The binder covers a largely acidic surface of a cyanobacterial acetyltransferase, where a loop rich in glutamate runs beside strands bearing further carboxylates and a leucine.

Target sequence: MLLKEKESGDLIKILDVDALVNPTKNEVLGQNQAGEEEQDPEKFPKSKLVFPSGEVLPRCWTDKNYKTH

The binder is an antibody Fv with this starting sequence: VH: QVQLVQSGAEVKKPGSSVKVSCKASGGTFSNTSYSWVRQAPGQGLEYLGYIYPGNGRTRYNQKFKGRVTITADKSTSTAYMELSSLRSEDTAVYYCARRQKIRGSSTALAYWGQGTMVTVSS VL: DVVMTQSPLSLPVTLGQPASISCRSSQSVVLPSGENMLYWFQQRPGQSPRRLIYKASNRDSGVPDRFSGSGSGTDFTLKISRVEAEDVGVYYCMQAYVLPLTFGQGTKLEIK

Predicted complex (target, then binder):
């Protein structure tokens, strides 16, 4: 799965999808995609990631207190 | 046949800066990342950061926040590391190293330069 | 930061005998893909580091087959089946699971 880092516009390959969808995790392990070469993995704050379209991540992935109101 | 050739030894005073070069040959400079690692006399290895020359992306070890700048010049196939506000504990051999892709897998620190001794003394 | 701890720090070995070096990480260095992001380097006296093993168990080209790496998760081992005089030097493990890259303290191998 690819996401986009807001500030840089860079595509990020998500390595840990379980952490991505888990609302108790604030960061996710990913790799900056630099052309044909993957960089060393790093943790990305979910608050700084969007879908490649620019859409924000679902609240159920980012808000550990998400509840049906 | 990948070679990384670094600039020569330097003696610096505390508070000054040093810029070490790493000239790459035997591969495509813009398609891989170059990392910097240092080794104080009699001590182990310490990671400083990397640059991807293709787009200029850098990442630094936060231990050196604000003191390390890594750059690249694509026209000369040369990566640079600059360390500012030098202290005696910055005395070390500084290495550049390059990634290698093996069977589609990107791997870290595959090729190393010969090292550059930087001595910080009053 | 991931802390890498090597054991032993000094390893005197009789020529022709096996040697074993342990590396332990403060957290798992296994990606969800199953890849062990653990590397081994050799530094001979007066030389630059040389990579021996990438991703826990893969020997680099030109590395003799007497070197082997094993382990998973947090516990990794470098083995030399029969130590030769040219093997003298310091051996480092390194994790590449998450930045910053971090190294073990080094294991100095000597012929006794």
């Amino acid at each position: 799965m690819l996401l986009k880092e807001k500030e840089s516009g860079d595509l990020i390959k998500i390595l840990d999808v379980d952490a991505l969808v888990n609302p108790t995790k604030n960061e996710v392990l990913g790799q900056n995609q630099a052309g044909e070469e993957e960089q060393d993995p790093e943790k990305f704050p979910k608050s700084k990631l969007v879908f490649p379209s620019g859409e924000v991540l679902p609240r159920c992935w980012t808000d550990k207190n998400y509840k049906t109101h | 046949q990948v070679q990384l050739v670094q600039s020569g030894a330097e003696v610096k005073k505390p508070g000054s800066s040093v810029k070490v070069s790493c000239k790459a040959s035997g591969g495509t400079f813009s398609n891989t990342s170059y990392s910097w690692v240092r080794q104080a006399p009699g001590q182990g290895l310490e990671y400083l950061g990397y640059i991807y020359p293709g787009n200029g992306r850098t990442r630094y070890n936060q231990k050196f926040k604000g003191r390390v700048t890594i750059t690249a010049d694509k026209s000369t196939s040369t990566a640079y590391m600059e360390l500012s506000s030098l202290r005696s504990e910055d005395t070390a051999v500084y290495y550049c190293a390059r990634r290698q892709k093996i069977r589609g897998s990107s791997t870290a620190l595959a090729y190393w330069g010969q090292g550059t001794m930087v001595t910080v003394s009053s | 930061d991931v802390v890498m701890t090597q054991s032993p720090l000094s390893l005197p070995v009789t020529l022709g005998q096996p040697a074993s070096i342990s590396c332990r990480s403060s957290q798992s260095v296994v990606l969800p893909s199953g890849e062990n992001m653990l590397y081994w380097f050799q530094q001979r006296p007066g030389q630059s580091p040389r990579r021996l093993i990438y991703k826990a168990s893969n020997r680099d080209s030109g590395v003799p087959d007497r070197f082997s790496g094993s382990g998973s998760g947090t516990d990794f081992t470098l083995k030399i089946s029969r130590v030769e005089a040219e093997d003298v030097g310091v051996y480092y493990c390194m994790q590449a699971y998450v930045l910053p890259l971090t190294f073990g303290q080094g294991t100095k191998l000597e012929i006794k």

Binder residues carry H: for the heavy chain or L: for the light chain, target residues have no prefix, and numbering is sequential along each chain. All structures here are predicted, and the binding outcomes are computed from their interfaces rather than measured.

What happens when H:Thr32Val in CDR-H1 is combined with H:Ser106Phe in CDR-H3?

Result: Predicted binding is essentially unchanged, so the starting design stays. Valine gives up threonine's hydrogen bond to Glu37, while phenylalanine trades serine's bond to the Glu38 backbone for packing against Glu36 and Glu37. Gains and losses may offset each other.

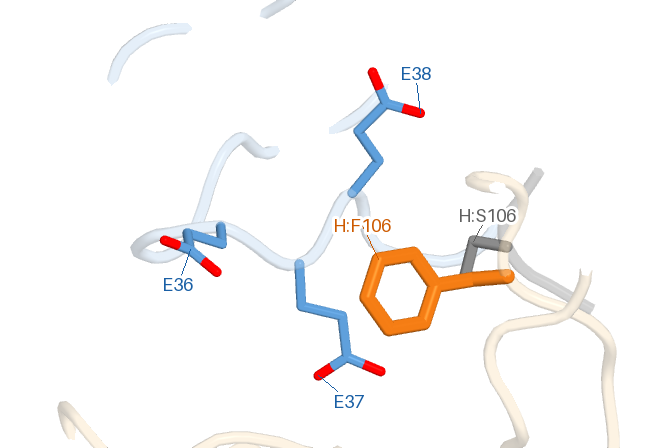
H:Ser106Phe is shown with the old side chain in gray, the new one in orange, and target residues Glu36, Glu37 and Glu38 in blue. Here and below, any dashes link polar atoms that lie close in one sampled model; the text counts only contacts that most of the models share.

How does H:Ser33Arg in CDR-H1 fare?

Result: The predicted effect is negative, and serine stays. Arginine keeps the hydrogen bond to Gln39 and adds salt bridges to Asp40 and Glu42. However, H:Tyr50 stops packing against Gln39, and H:Arg57 loses Asp10 and Asn32. The extra bulk may disturb its neighbours despite the suitable charge.

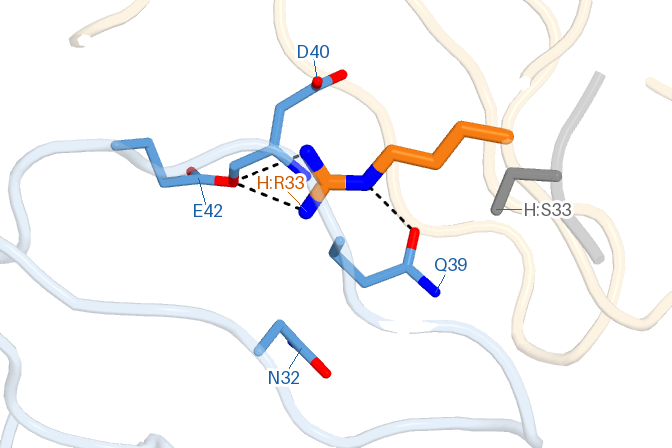
H:Ser33Arg is shown with Asn32, Gln39, Asp40 and Glu42.

What does H:Tyr52His do in CDR-H2?

Result: Predicted binding is improved, and this variant becomes the best design so far. Histidine still rests against Ala34, though without tyrosine's hydrogen bond to that backbone, and H:Asn55 gains a hydrogen bond to Asn32. The smaller ring may let the loop settle more comfortably on the target.

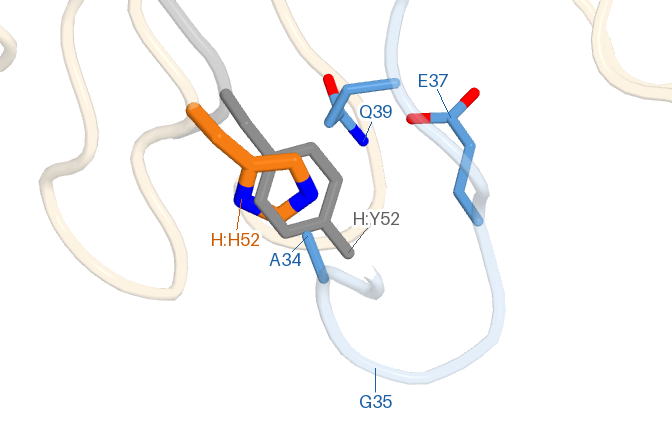
H:Tyr52His is shown with Ala34, Gly35, Glu37 and Gln39.

What follows from L:Val98Trp in CDR-L3?

Result: This replacement is predicted to weaken binding and is dropped. Valine lies against Leu29 and Glu42, whereas tryptophan contacts Leu29 and Lys43. The bond from H:Asn55 to Asn32 also disappears. A compact side chain seems to fit these strands better.

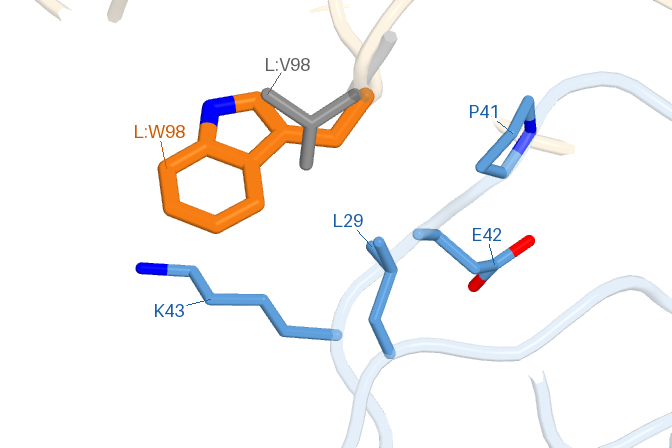
L:Val98Trp is shown with Leu29, Pro41, Glu42 and Lys43.

How does the design respond to H:Arg59His in CDR-H2?

Result: The predicted effect is roughly neutral, and arginine stays. Its salt bridges to Glu5 and Glu42 vanish in the variant, where histidine only grazes Glu42. Those bridges may contribute little overall, perhaps because pairing charges means taking them partly out of water.

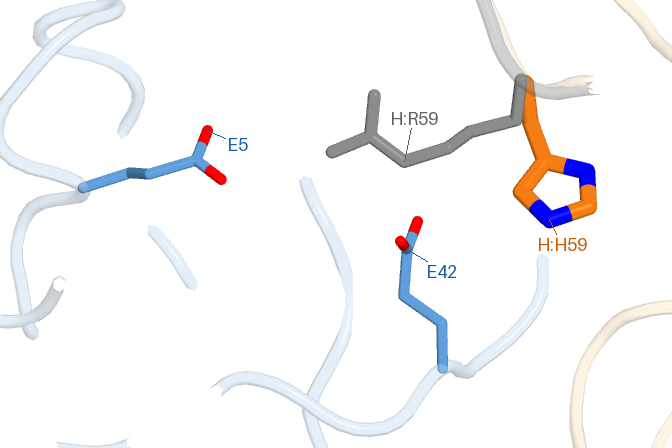
H:Arg59His is shown with Glu5 and Glu42.

What comes of pairing H:Ser33His with L:Pro32Glu in CDR-L1?

Result: Predicted binding is greatly reduced, and neither is kept. Histidine hydrogen-bonds to Gln39 and Asp40, but the backbone bond that serine makes with Glu37 is lost. Glutamate retains proline's contact with Leu15 while bringing a negative charge near Asp16. Crowding, repulsion or both could be responsible.

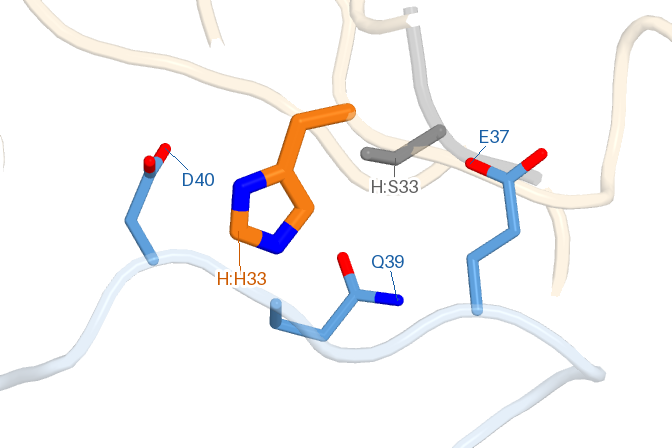
H:Ser33His is shown with Glu37, Gln39 and Asp40.

What is the effect of L:Tyr97Glu in CDR-L3?

Result: Predicted binding is about the same, so tyrosine remains. Its ring packs against Leu29, while glutamate merely brushes Leu29 and Pro41. This aromatic contact appears dispensable on its own.

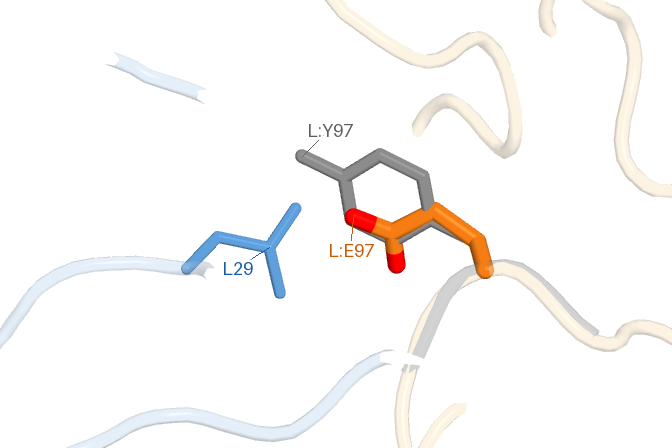
L:Tyr97Glu is shown with Leu29.

How do L:Tyr97Asp and L:Leu99Lys fare together in CDR-L3?

Result: The predicted effect is strongly negative, and both are dropped. Before the change, tyrosine contacts Leu29, and leucine lies against Asp40 and Glu42 with its backbone hydrogen-bonded to that of Pro41. The variant yields no reliable bound structure, so its contacts are unknown. Losing the leucine's fit is a plausible cause, but aspartate may also contribute.

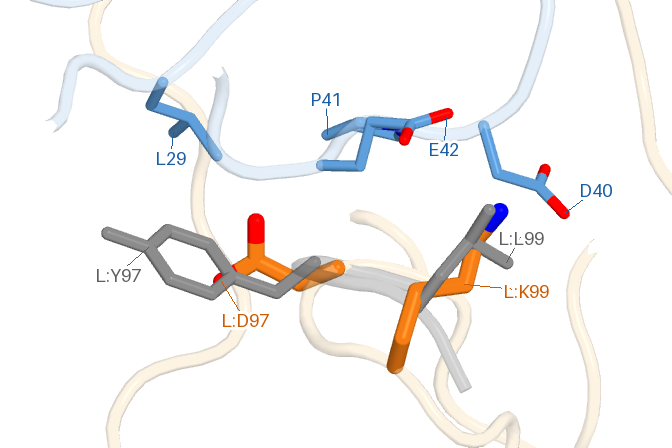
L:Leu99Lys and L:Tyr97Asp are shown with Leu29, Asp40, Pro41 and Glu42.

What happens with H:Arg99Tyr in CDR-H3?

Result: Predicted binding is reduced, so arginine stays. It forms a salt bridge with Asp40 and packs along Glu37 and Gln39. Tyrosine instead packs against Asp40 and hydrogen-bonds to it, while H:Ser106 loses its bond to the Glu38 backbone. The large neutral ring may be a poorer match for this acidic loop.

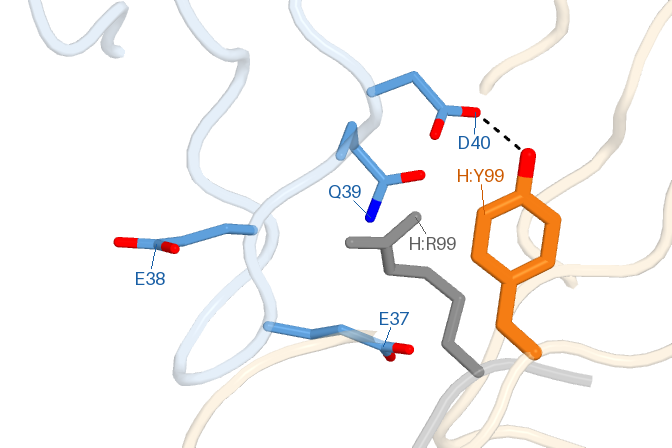
H:Arg99Tyr is shown with Glu37, Glu38, Gln39 and Asp40.

What does combining H:Ser33Val with L:Tyr97Asn do?

Result: The pair is predicted to weaken binding sharply and is set aside. Valine touches Gln39 but loses serine's hydrogen bonds to Gln39 and Glu37, and asparagine scarcely reaches Leu29. Since glutamate is tolerated in place of L:Tyr97, suspicion falls on the branched valine, although this variant does not isolate it.

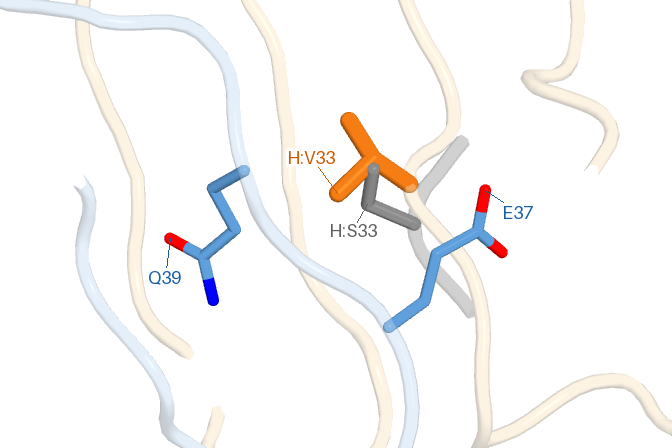
H:Ser33Val is shown with Glu37 and Gln39.

What follows when H:Arg57Tyr in CDR-H2 accompanies H:Arg99His?

Result: Predicted binding is roughly unchanged, and neither is adopted. Tyrosine exchanges salt bridges to Glu5, Asp10 and Glu42 for a hydrogen bond to Glu42 and added packing against Ala34 and Gln39. Histidine meets Asp40 with a hydrogen bond in place of a salt bridge. Each replacement may be harmless, or one may compensate for the other.

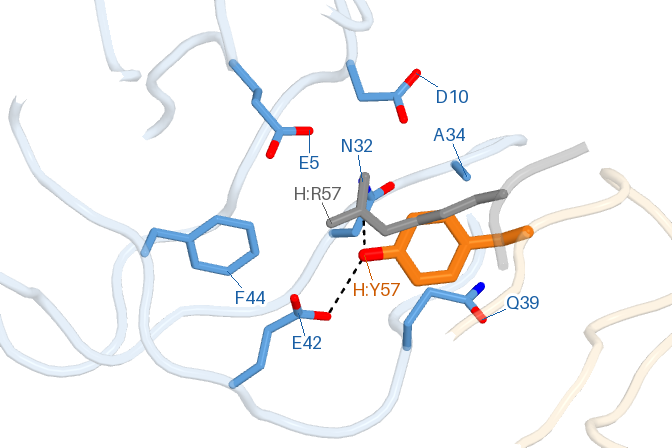
H:Arg57Tyr is shown with Glu5, Asp10, Asn32, Ala34, Gln39 and Glu42.

How does H:Thr107Val in CDR-H3 fare?

Result: The predicted effect is positive, and it joins H:Tyr52His in the best design so far. Neither threonine nor valine touches the target consistently, and bonds from H:Lys101 and H:Ser106 to the target backbone are lost. The contacts do not explain the gain.

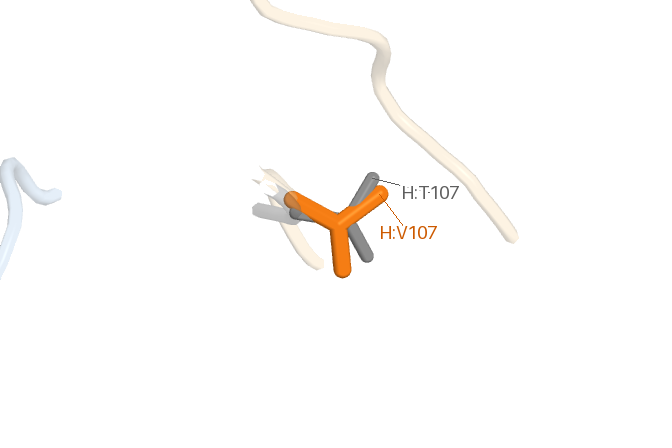
H:Thr107Val is shown with no target residue near enough to draw.

What is the effect of H:Ser33Asn?

Result: Predicted binding is greatly reduced, and serine is retained. Asparagine preserves the hydrogen bond to Gln39 but loses the backbone bond with Glu37. H:Tyr50 also loses its packing against Gln39, and H:Lys101 its salt bridge to Glu36. Even a modestly larger polar side chain appears hard to accommodate.

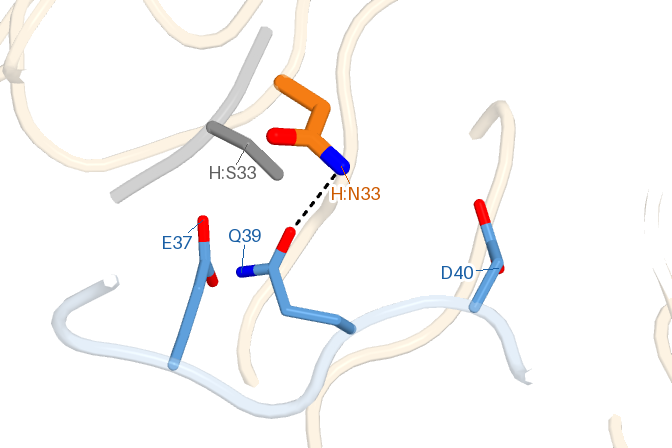
H:Ser33Asn is shown with Glu37, Gln39 and Asp40.

How does the design respond to H:Ser33Gly?

Result: The predicted effect is about neutral, so serine stays. Glycine lacks the bond to Gln39 but keeps the backbone bond with Glu37, and H:His52 gains contacts with both. Small size and backbone placement thus seem to matter more than the hydroxyl.

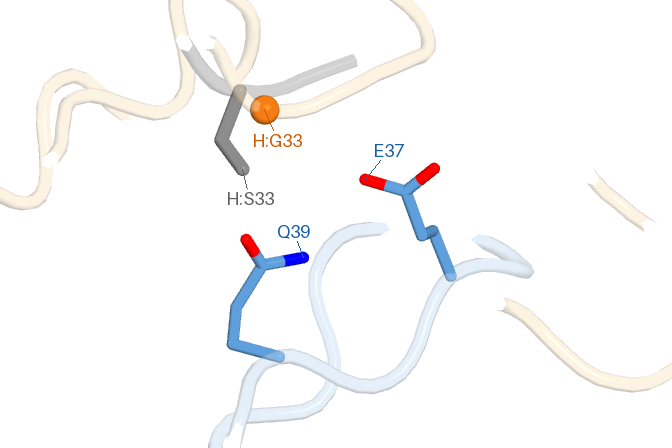
H:Ser33Gly is shown with Glu37 and Gln39.

What does H:Arg99Gly do?

Result: It is predicted to weaken binding severely and is dropped. The salt bridge to Asp40 disappears, leaving only a glancing contact with Glu37. Tyrosine and histidine both still reach Asp40, which suggests that engaging it matters. Glycine may also make the loop too flexible.

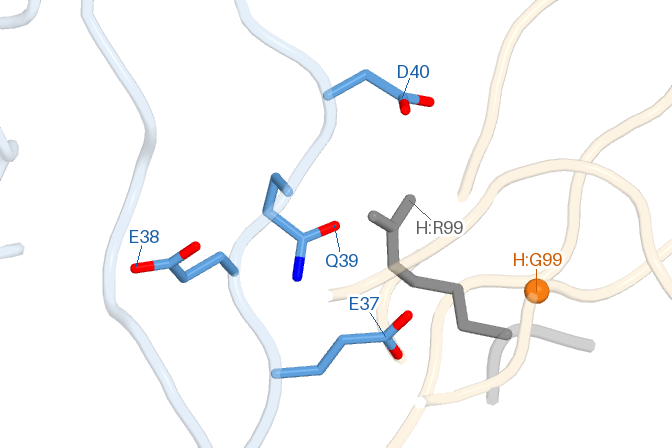
H:Arg99Gly is shown with Glu37, Glu38, Gln39 and Asp40.

What comes of H:Arg59Lys?

Result: Predicted binding is effectively unchanged, and arginine remains. Lysine keeps the packing and salt bridge with Glu42 but loses the bridge to Glu5. As with histidine, this points to a tolerant position.

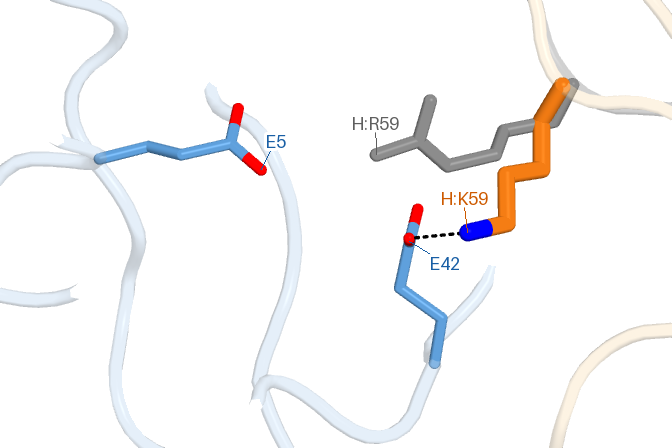
H:Arg59Lys is shown with Glu5 and Glu42.

What happens when H:Arg57Thr is combined with L:Met37Arg in CDR-L1?

Result: The pair is predicted to strengthen binding, and both are kept. Threonine replaces the salt bridges to Glu5, Asp10 and Glu42 with a hydrogen bond to Asp10, while H:His52 and H:Asn55 gain contacts with Ala34. Where methionine has no lasting contact, L:Arg37 forms a salt bridge to Asp40. Positive charge may be more useful there, but neither replacement is tested alone.

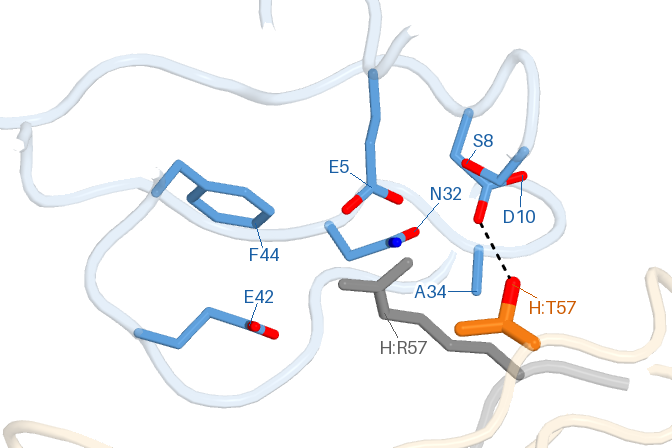
H:Arg57Thr is shown with Glu5, Asp10, Asn32, Ala34 and Glu42.

The best design overall carries H:Tyr52His, H:Arg57Thr, H:Thr107Val and L:Met37Arg. Its predicted binding is greatly improved over the start, and its interface is modelled with confidence.

Final sequence: VH: QVQLVQSGAEVKKPGSSVKVSCKASGGTFSNTSYSWVRQAPGQGLEYLGYIHPGNGTTRYNQKFKGRVTITADKSTSTAYMELSSLRSEDTAVYYCARRQKIRGSSVALAYWGQGTMVTVSS VL: DVVMTQSPLSLPVTLGQPASISCRSSQSVVLPSGENRLYWFQQRPGQSPRRLIYKASNRDSGVPDRFSGSGSGTDFTLKISRVEAEDVGVYYCMQAYVLPLTFGQGTKLEIK

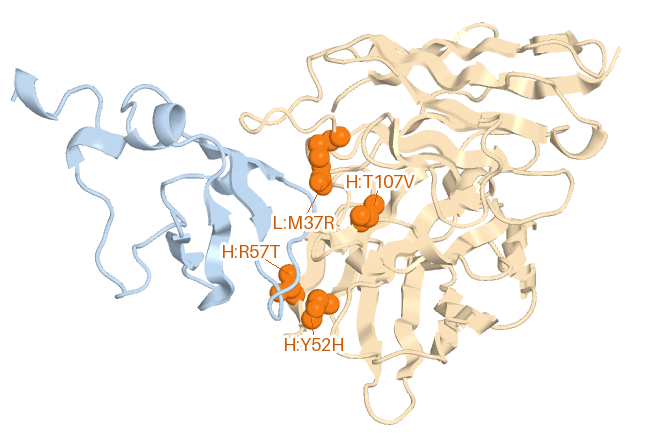
The whole final complex is shown with the target in pale blue, the binder in pale orange, and side chains that differ from the start as orange spheres.

The predictions favor a binder that fits closely along the target's stretch from Glu37 to Glu42. H:33 needs a very small residue, serine or glycine, that preserves the backbone bond with Glu37. H:99 needs a side chain that engages Asp40, with arginine preferred to tyrosine or glycine. Arginine at L:37 reaches the same aspartate and is favored together with threonine at H:57. Histidine suits H:52 beside Ala34, and valine suits H:107 for reasons the contacts leave open. In CDR-L3, the predictions favor compact valine at L:98 against Leu29 and Glu42, and probably leucine at L:99, while L:97 and H:59 tolerate the single replacements tried.

The changes to avoid are enlarging H:33, stripping the side chain from H:99, putting a bulky ring at L:98 and, less certainly, placing an acid near Asp16. Although the surface is acidic, extra salt bridges do not by themselves improve predicted binding, and positive charge appears useful only where the side chain also fits.